Engineer: The target is an S-protein homolog from the IRL clade, possibly one domain of it: VKETKSLFLPKLTVHVTNNLTGGLQLGVDCKDKNTDFGFRALHTGESYDFTFRPRPFIRRSLYFCSFSWITGFHHFDIYVETRDQDDCEKHCNWVVKESGPCKIKAGSIECFHWNPEVVSGDGQLSHTLNV

The starting design is an 87-residue minibinder: NKSSFEMEMEFYLKQLKKLLKQAEENGDEKLVKKVKELIEQLEKMLAANTKKNEIVNITFSDGTTLTVSAQEFLDLLQKFIVKVSSR

Co-folded model of the target and the binder:
């Protein structure tokens, strides 16, 4: 059974560190289609992690997060099996900057852009408050 | 122990209090009034241990109303905070 074989695969840990400037707290909320890890607040330099077992033979591991601070709100797919499986052996280490998340590799850093924002309106609360 | 949703509410409460201080320092009386209303609402939700799927009905001092889930309120609140803090 596939579930039995996945018990022999090494667990993979995604680490997310707050590297925002100015002492800003970072709100992080990560999930995949089946699991909601819930919201965390990170002080400068603090990290949040979660662990899962990658599934063999099927491209299905996709974890996505929202990232919040007082001047920013963004989304990023923090783990995509096809993008990350060869870069992350047991650990995917990310530092979050205002410009985007950066993946820390042995001897290098690869920075990404935030997911494009899909604007579904200006926010009803902003309109209601006339600001 | 606190739920993740309670931690999220506390996170935005802290941000609103920072925004209030900035608005007071800038003399932006209209923003001060609105931020104080949002703080009051969020404090009521924390005191009631409001769950993320619970529907909240909010009436603002200008008479407008908002009926959303507690999670939707926080999502709108984050967009408001970013918009005002980024201008």
């Amino acid at each position: 059974v596939k579930e039995t074989k996945s018990l022999f695969l090494p667990k993979l840990t995604v680490h997310v560190t707050n590297n925002l400037t100015g002492g800003l707290q970072l709100g992080v909320d990560c999930k995949d289609k089946n699991t909601d890890f819930g919201f965390r607040a990170l002080h400068t330099g603090e990290s949040y992690d979660f662990t899962f077992r990658p599934r063999p033979f099927i491209r299905r591991s996709l974890y996505f997060c929202s990232f919040s601070w007082i001047t920013g709100f963004h989304h990023f797919d923090i783990y995509v099996e096809t993008r990350d499986q060869d870069d992350c052996e047991k650990h995917c280490n990310w530092v979050v900057k205002e410009s985007g998340p950066c993946k820390i590799k042995a001897g290098s850093i690869e920075c990404f852009h935030w997911n494009p924002e899909v604007v579904s309106g200006d926010g009803q609360l902003s309109h209601t408050l006339n600001v | 122990n606190k739920s993740s949703f309670e931690m999220e509410m506390e996170f935005y409460l802290k941000q609103l209090k920072k925004l209030l201080k900035q608005a007071e320092e800038n003399g932006d009386e209209k923003l001060v009034k609105k931020v104080k209303e949002l703080i009051e609402q969020l404090e009521k939700m924390l005191a009631a241990n409001t769950k993320k799927n619970e529907i909240v009905n909010i009436t603002f001092s200008d008479g407008t109303t908002l009926t959303v889930s507690a999670q939707e309120f926080l999502d709108l609140l984050q967009k408001f905070i970013v918009k005002v803090s980024s201008r």

How does it sit?

Analyst: All structures and changes in binding here are computed, not measured. In binder helix 1, Phe11 rests against target Gln25, Leu26, Gly27, Phe39 and Ser68. Helix 3 runs along target Trp69 to Phe73 and, with helix 2 and the strands, meets the target's end segment around Leu125 and Leu129. This design is the current lead, and each swap changes a binder residue in whichever design leads.

Engineer: After Ser4 to Met and Lys83 to Asp, does the binder attach better?

Analyst: No, it is predicted to attach far less well. Met4 keeps target Gly38 but trades Phe39 for Arg40, while Asp83 loses lysine's hydrogen bond to the target Val131 backbone. The pose shifts, shedding other contacts with target Leu129 and Val131. Either swap could be responsible.

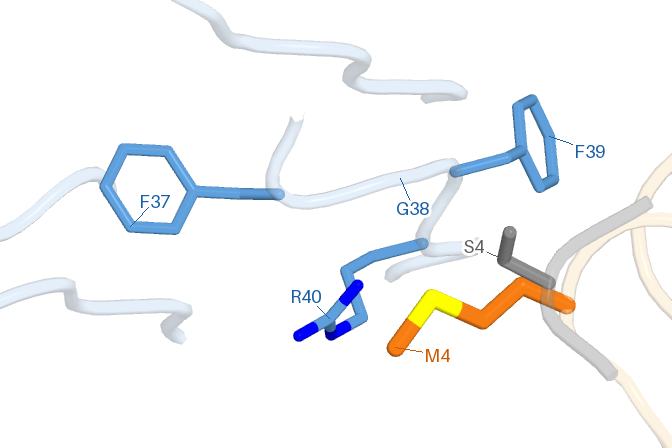
Ser4 to Met beside target Gly38, Phe39 and Arg40, with the old side chain gray, the new one orange and target residues blue. Only one of the repeated predictions is pictured each time, with dashes for its possible hydrogen bonds; some don't hold up in repeat predictions, and the text doesn't count them.

Engineer: Might the Thr64 to Tyr design bind more poorly?

Analyst: No; predicted binding is similar. On strand 2, threonine only grazes target Thr128, whereas the larger ring rests against it. Binder Lys34 loses target Leu129, perhaps offsetting that gain.

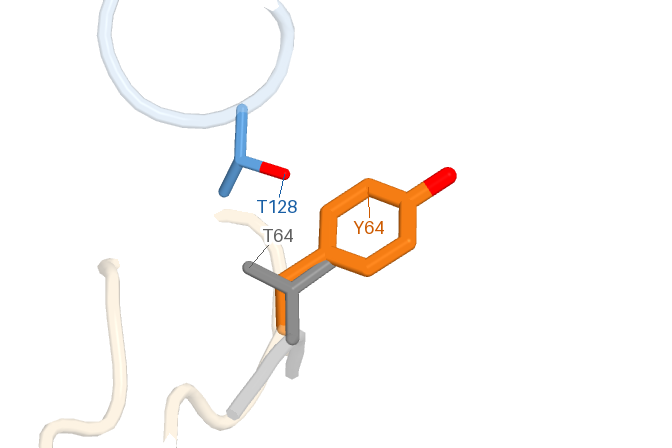
Thr64 to Tyr beside target Thr128.

Engineer: Does binding get worse or better with Lys34 to Gln?

Analyst: Most likely neither, by prediction. Glutamine keeps helix 2's hydrogen bond to the target Leu129 backbone, though lysine's packing there goes.

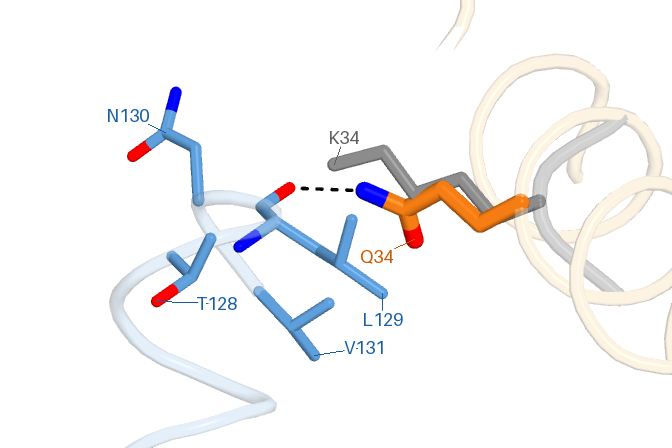
Lys34 to Gln near target Thr128 through Val131.

Engineer: Would it bind better or worse after Gln78 to Phe and Ser85 to Ala?

Analyst: Far worse, as modelled. On helix 3, Gln78 hydrogen-bonds to the backbones of target Trp69 and Gly72, which a phenyl ring cannot do. The binder adopts another pose, with Phe78 against target Gln25 and Ser68 through Ile70, and position 85 off Ile70. The two effects aren't separated here.

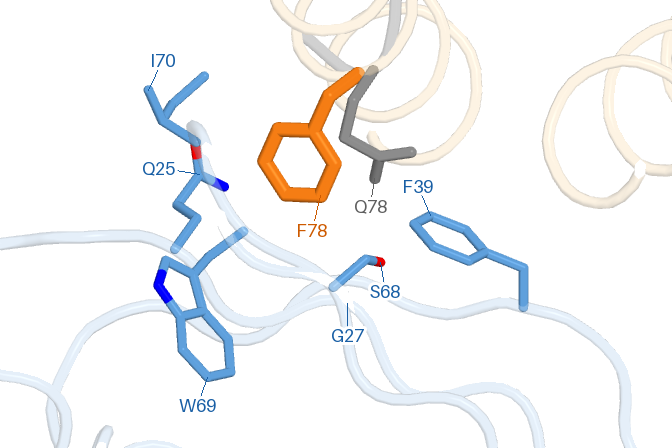
Gln78 to Phe near target Gln25, Ser68, Trp69 and Ile70, with the old binder overlaid on the new pose.

Engineer: Do Phe11 to Tyr and Lys30 to Val improve attachment?

Analyst: No, computed binding is much weaker. Tyr11 adds hydrogen bonds to the backbones of target Gln25 and Ser68 and trades Leu26 for Ala41. Val30, in helix 2, loses a faint touch on target Asn130. Burying a hydroxyl may cost more than its bonds repay, but neither swap is tested alone.

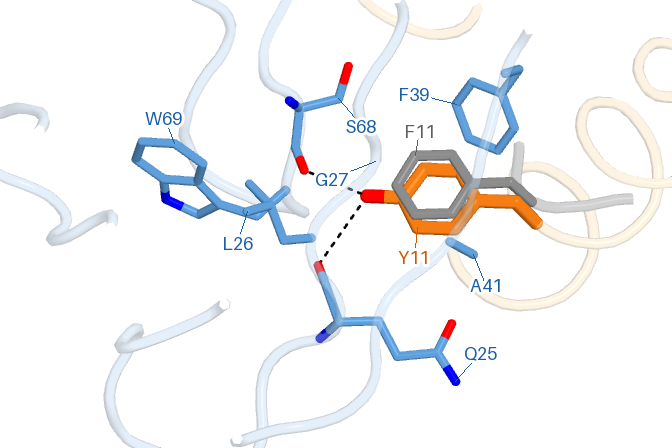
Phe11 to Tyr among target Gln25, Leu26, Phe39, Ala41 and Ser68.

Engineer: Might Glu8 to Asp with Leu76 to Val bind more poorly?

Analyst: Yes, far poorer binding is expected. Glu8 lies against target Phe39 near Asp29, and Leu76 against target Leu125. Both side chains get shorter, but the design has no reliable placement, so contacts cannot explain the drop.

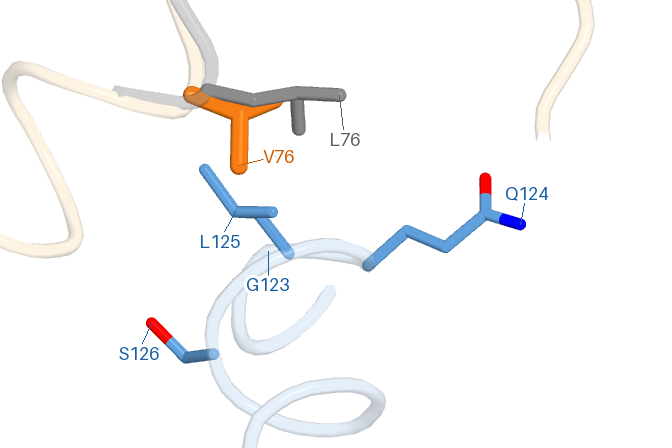
Leu76 to Val near target Gln124 and Leu125, with the variant overlaid on the earlier pose.

Engineer: Is binding worse or better with Lys52 to Met?

Analyst: Probably neither, the prediction says. This loop position loses its salt bridge to target Asp36, suggesting the pair contributes little.

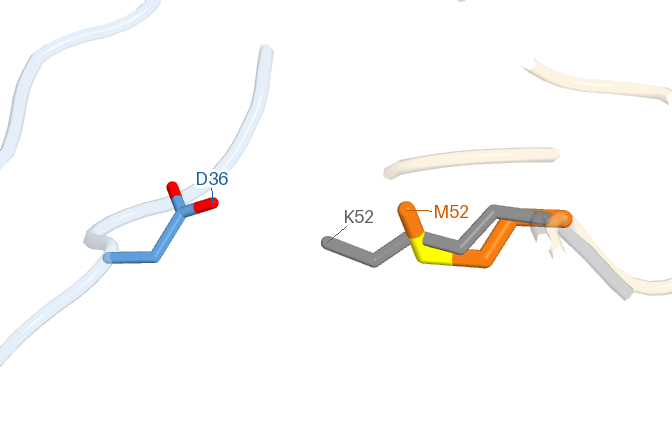
Lys52 to Met near target Asp36.

Engineer: Would Lys52 to Leu with Phe73 to Tyr bind better or worse?

Analyst: Neither; similar binding is expected. The bridge to target Asp36 again goes, and binder position 73 gives up only a glancing contact with target Leu125.

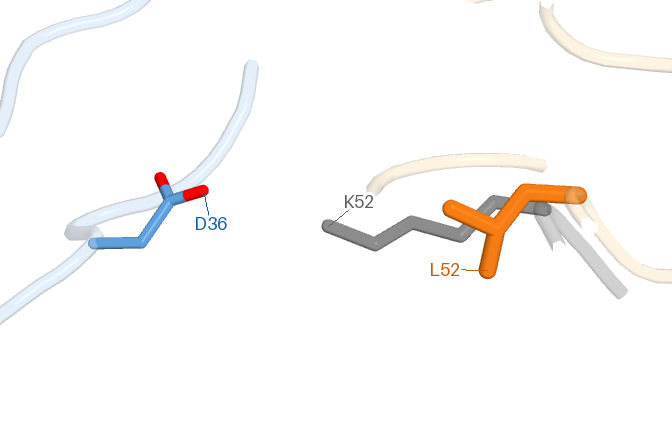
Lys52 to Leu near target Asp36.

Engineer: After Leu66 to Ile and Ser86 to Asn, does it attach better?

Analyst: Yes, it is predicted to attach better, and becomes the current lead. On strand 2, Ile66 leaves target Gln124 and just brushes Leu125 and Thr128. Asn86 keeps serine's hydrogen bond to the target Thr71 backbone and adds packing there. Binder Ser85 also gains contact with Thr71 and a bond to the target Ile70 backbone, though Lys34 loses its bond. A snugger end of helix 3 may explain the gain, but the credit belongs to the pair.

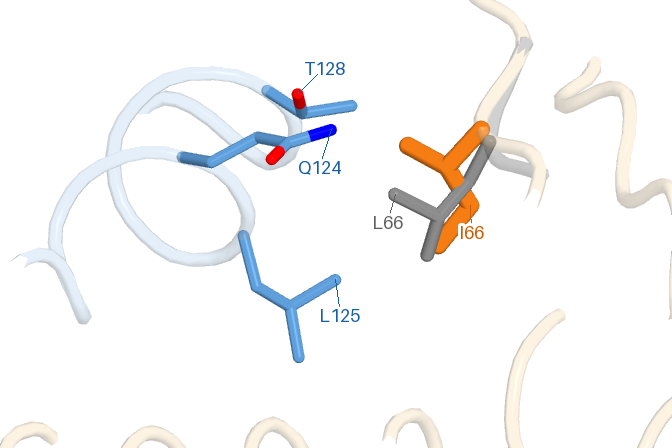
Leu66 to Ile beside target Gln124, Leu125 and Thr128.

Engineer: Might Glu8 to Lys weaken binding?

Analyst: No; it is expected to bind better. Glutamate puts a negative charge near target Asp29, whereas lysine forms a salt bridge with it and still lies against target Phe39. Turning repulsion into attraction is the likely reason. The current lead now carries Lys8, Ile66 and Asn86.

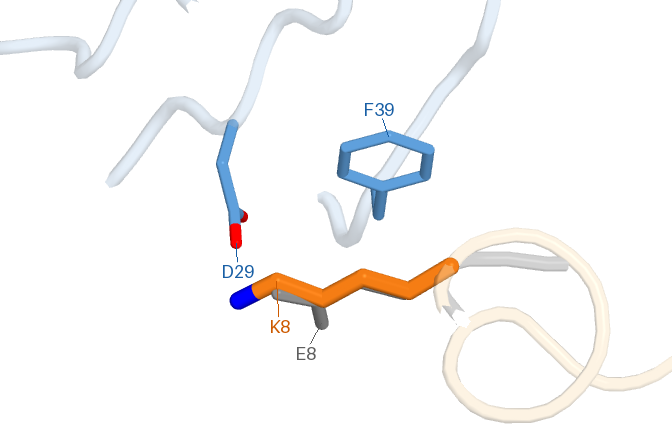
Glu8 to Lys beside target Asp29 and Phe39.

Engineer: Does binding get worse or better with Gln15 to Leu and Val32 to Ala?

Analyst: Most likely neither, as modelled. Leucine leans on target Ile70 as glutamine does, and position 32 in helix 2 makes no lasting contact either way.

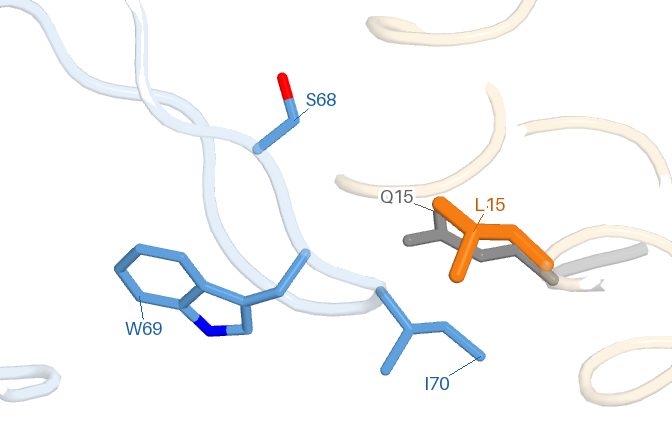
Gln15 to Leu near target Ser68, Trp69 and Ile70.

Engineer: Would it bind better or worse after Val32 to Ala and Ser85 to Ala?

Analyst: Neither; the prediction is similar. Ala32 stays off the target. Ala85 loses the hydrogen bond but still nestles against target Ile70 and Thr71, and binder Leu19 gains contact with Ile70. That hints that Phe78 caused the earlier drop, although the lead has since changed.

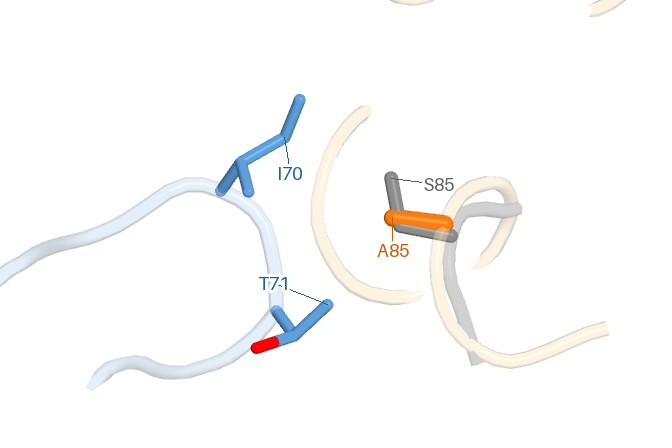
Ser85 to Ala beside target Ile70 and Thr71.

Engineer: With Phe11 to Arg and Gln15 to Leu, does it attach better?

Analyst: No, predicted attachment is far weaker, with no dependable pose to read contacts from. Since Leu15 is tolerated in another pairing, suspicion falls on Arg11, which puts a charge where a nonpolar ring meets the target around Gly27 and Phe39.

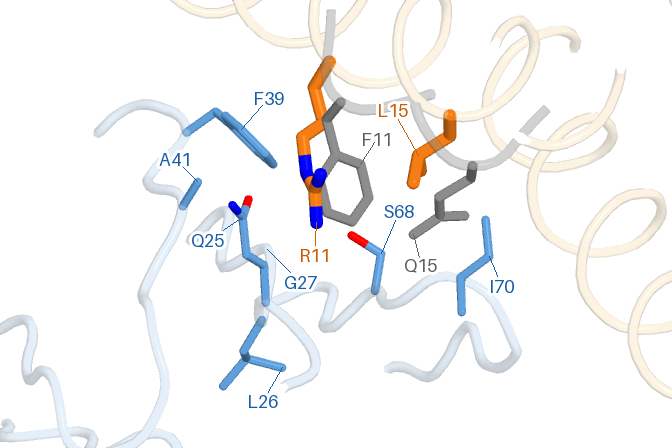
Phe11 to Arg and Gln15 to Leu near target Gly27, Phe39, Ser68 and Ile70.

Engineer: Might the Leu19 to Val design bind more poorly?

Analyst: No; comparable binding is expected. This helix 1 position goes from skimming target Ile70 to resting on it, with no evident benefit.

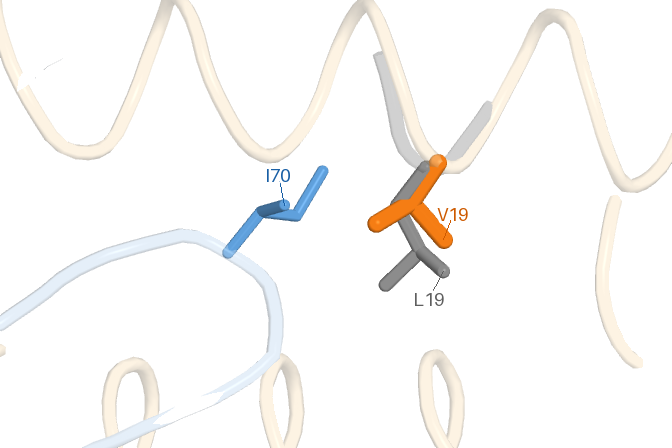
Leu19 to Val beside target Ile70.

Engineer: Is binding worse or better with Leu19 to Tyr and Leu77 to Phe?

Analyst: Much worse, by prediction. Tyr19 still only skims target Ile70, and Phe77 newly grazes target Leu125. Elsewhere some contacts form, but binder Tyr12 loses its hydrogen bond to target Ser68, while Ile81 loses its packing and Ser85 its bond with target Ile70. The bulkier rings may disturb how the helices sit.

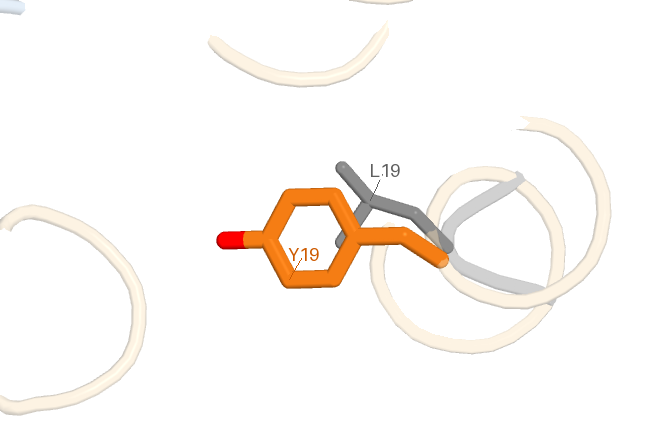
Leu19 to Tyr, with no target residue near enough to draw.

Engineer: Would Thr64 to Ile bind better or worse?

Analyst: Neither, as computed. Isoleucine sits more fully against target Thr128, and binder Lys34 and Phe80 gain contacts nearby. As with tyrosine, more packing here seems to buy nothing.

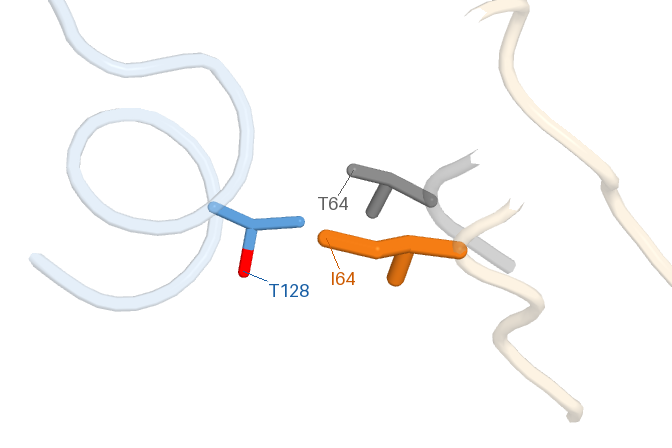
Thr64 to Ile beside target Thr128.

Engineer: Do Met7 to Leu and Lys79 to Arg improve attachment?

Analyst: No, it is predicted to stay about as before. Position 7 remains at the fringe of target Phe39. Position 79 exchanges a light touch on target Ser120 for a salt bridge with Asp122, so a new charge pair need not help.

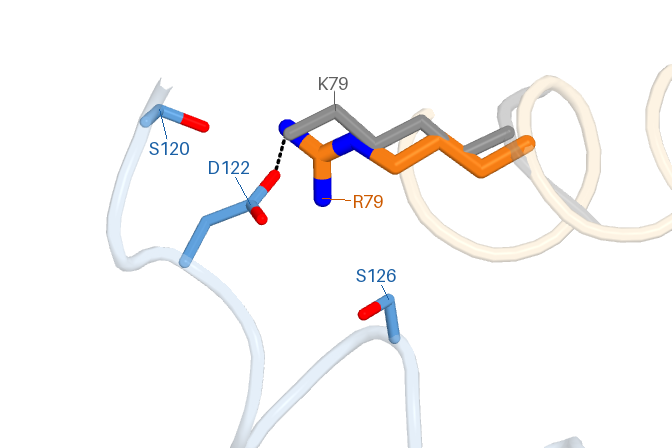
Lys79 to Arg near target Ser120, Asp122 and Ser126.

Engineer: Might Ser85 to Asp bind more poorly?

Analyst: Yes, much poorer binding is expected. Aspartate loses the bond to the target Ile70 backbone and most packing with Ile70 and Thr71, and binder Asn86 loses its bond to Thr71. Because alanine is tolerated, the added charge or bulk is a likelier cause than the missing hydroxyl.

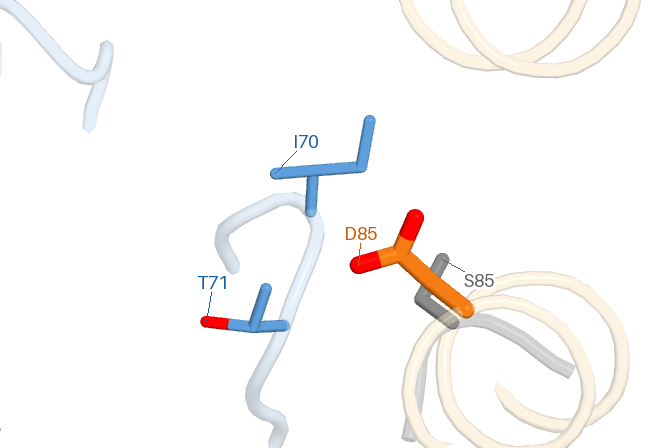
Ser85 to Asp beside target Ile70 and Thr71.

Engineer: Which design is best overall?

Analyst: The one with Glu8 to Lys, Leu66 to Ile and Ser86 to Asn, predicted to bind far better than the start, with a confidently modelled interface: NKSSFEMKMEFYLKQLKKLLKQAEENGDEKLVKKVKELIEQLEKMLAANTKKNEIVNITFSDGTTITVSAQEFLDLLQKFIVKVSNR

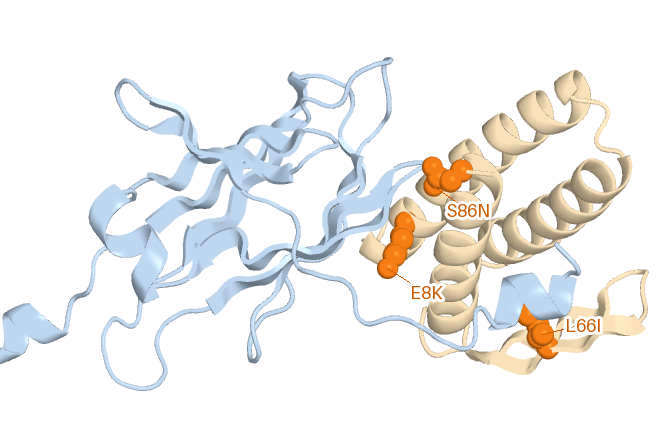
The final complex, with the target pale blue, the binder pale orange and side chains that differ from the start as orange spheres.

Engineer: What does this target want from a binder?

Analyst: On helix 1, the predictions favor a positive charge at position 8 facing target Asp29, and apparently a nonpolar aromatic ring at 11, with Tyr12 bonding to target Ser68. On helix 3, they favor a close fit along target Ile70 to Phe73: probably glutamine at 78, nonpolar Ile81 and Val82, a small uncharged residue at 85, and Asn86, tested only alongside Ile66. Binder Phe60, Leu76 and Phe80 keep nonpolar cover over target Leu125, Leu129 and Val131.

They argue against acidic residues at 8 and 85 and, less certainly because those swaps come in pairs, against polar groups at 11, aspartate at 83 and aromatic rings at 19, 77 and 78. Salt bridges from 52 or 79 and extra packing at 64 make little predicted difference.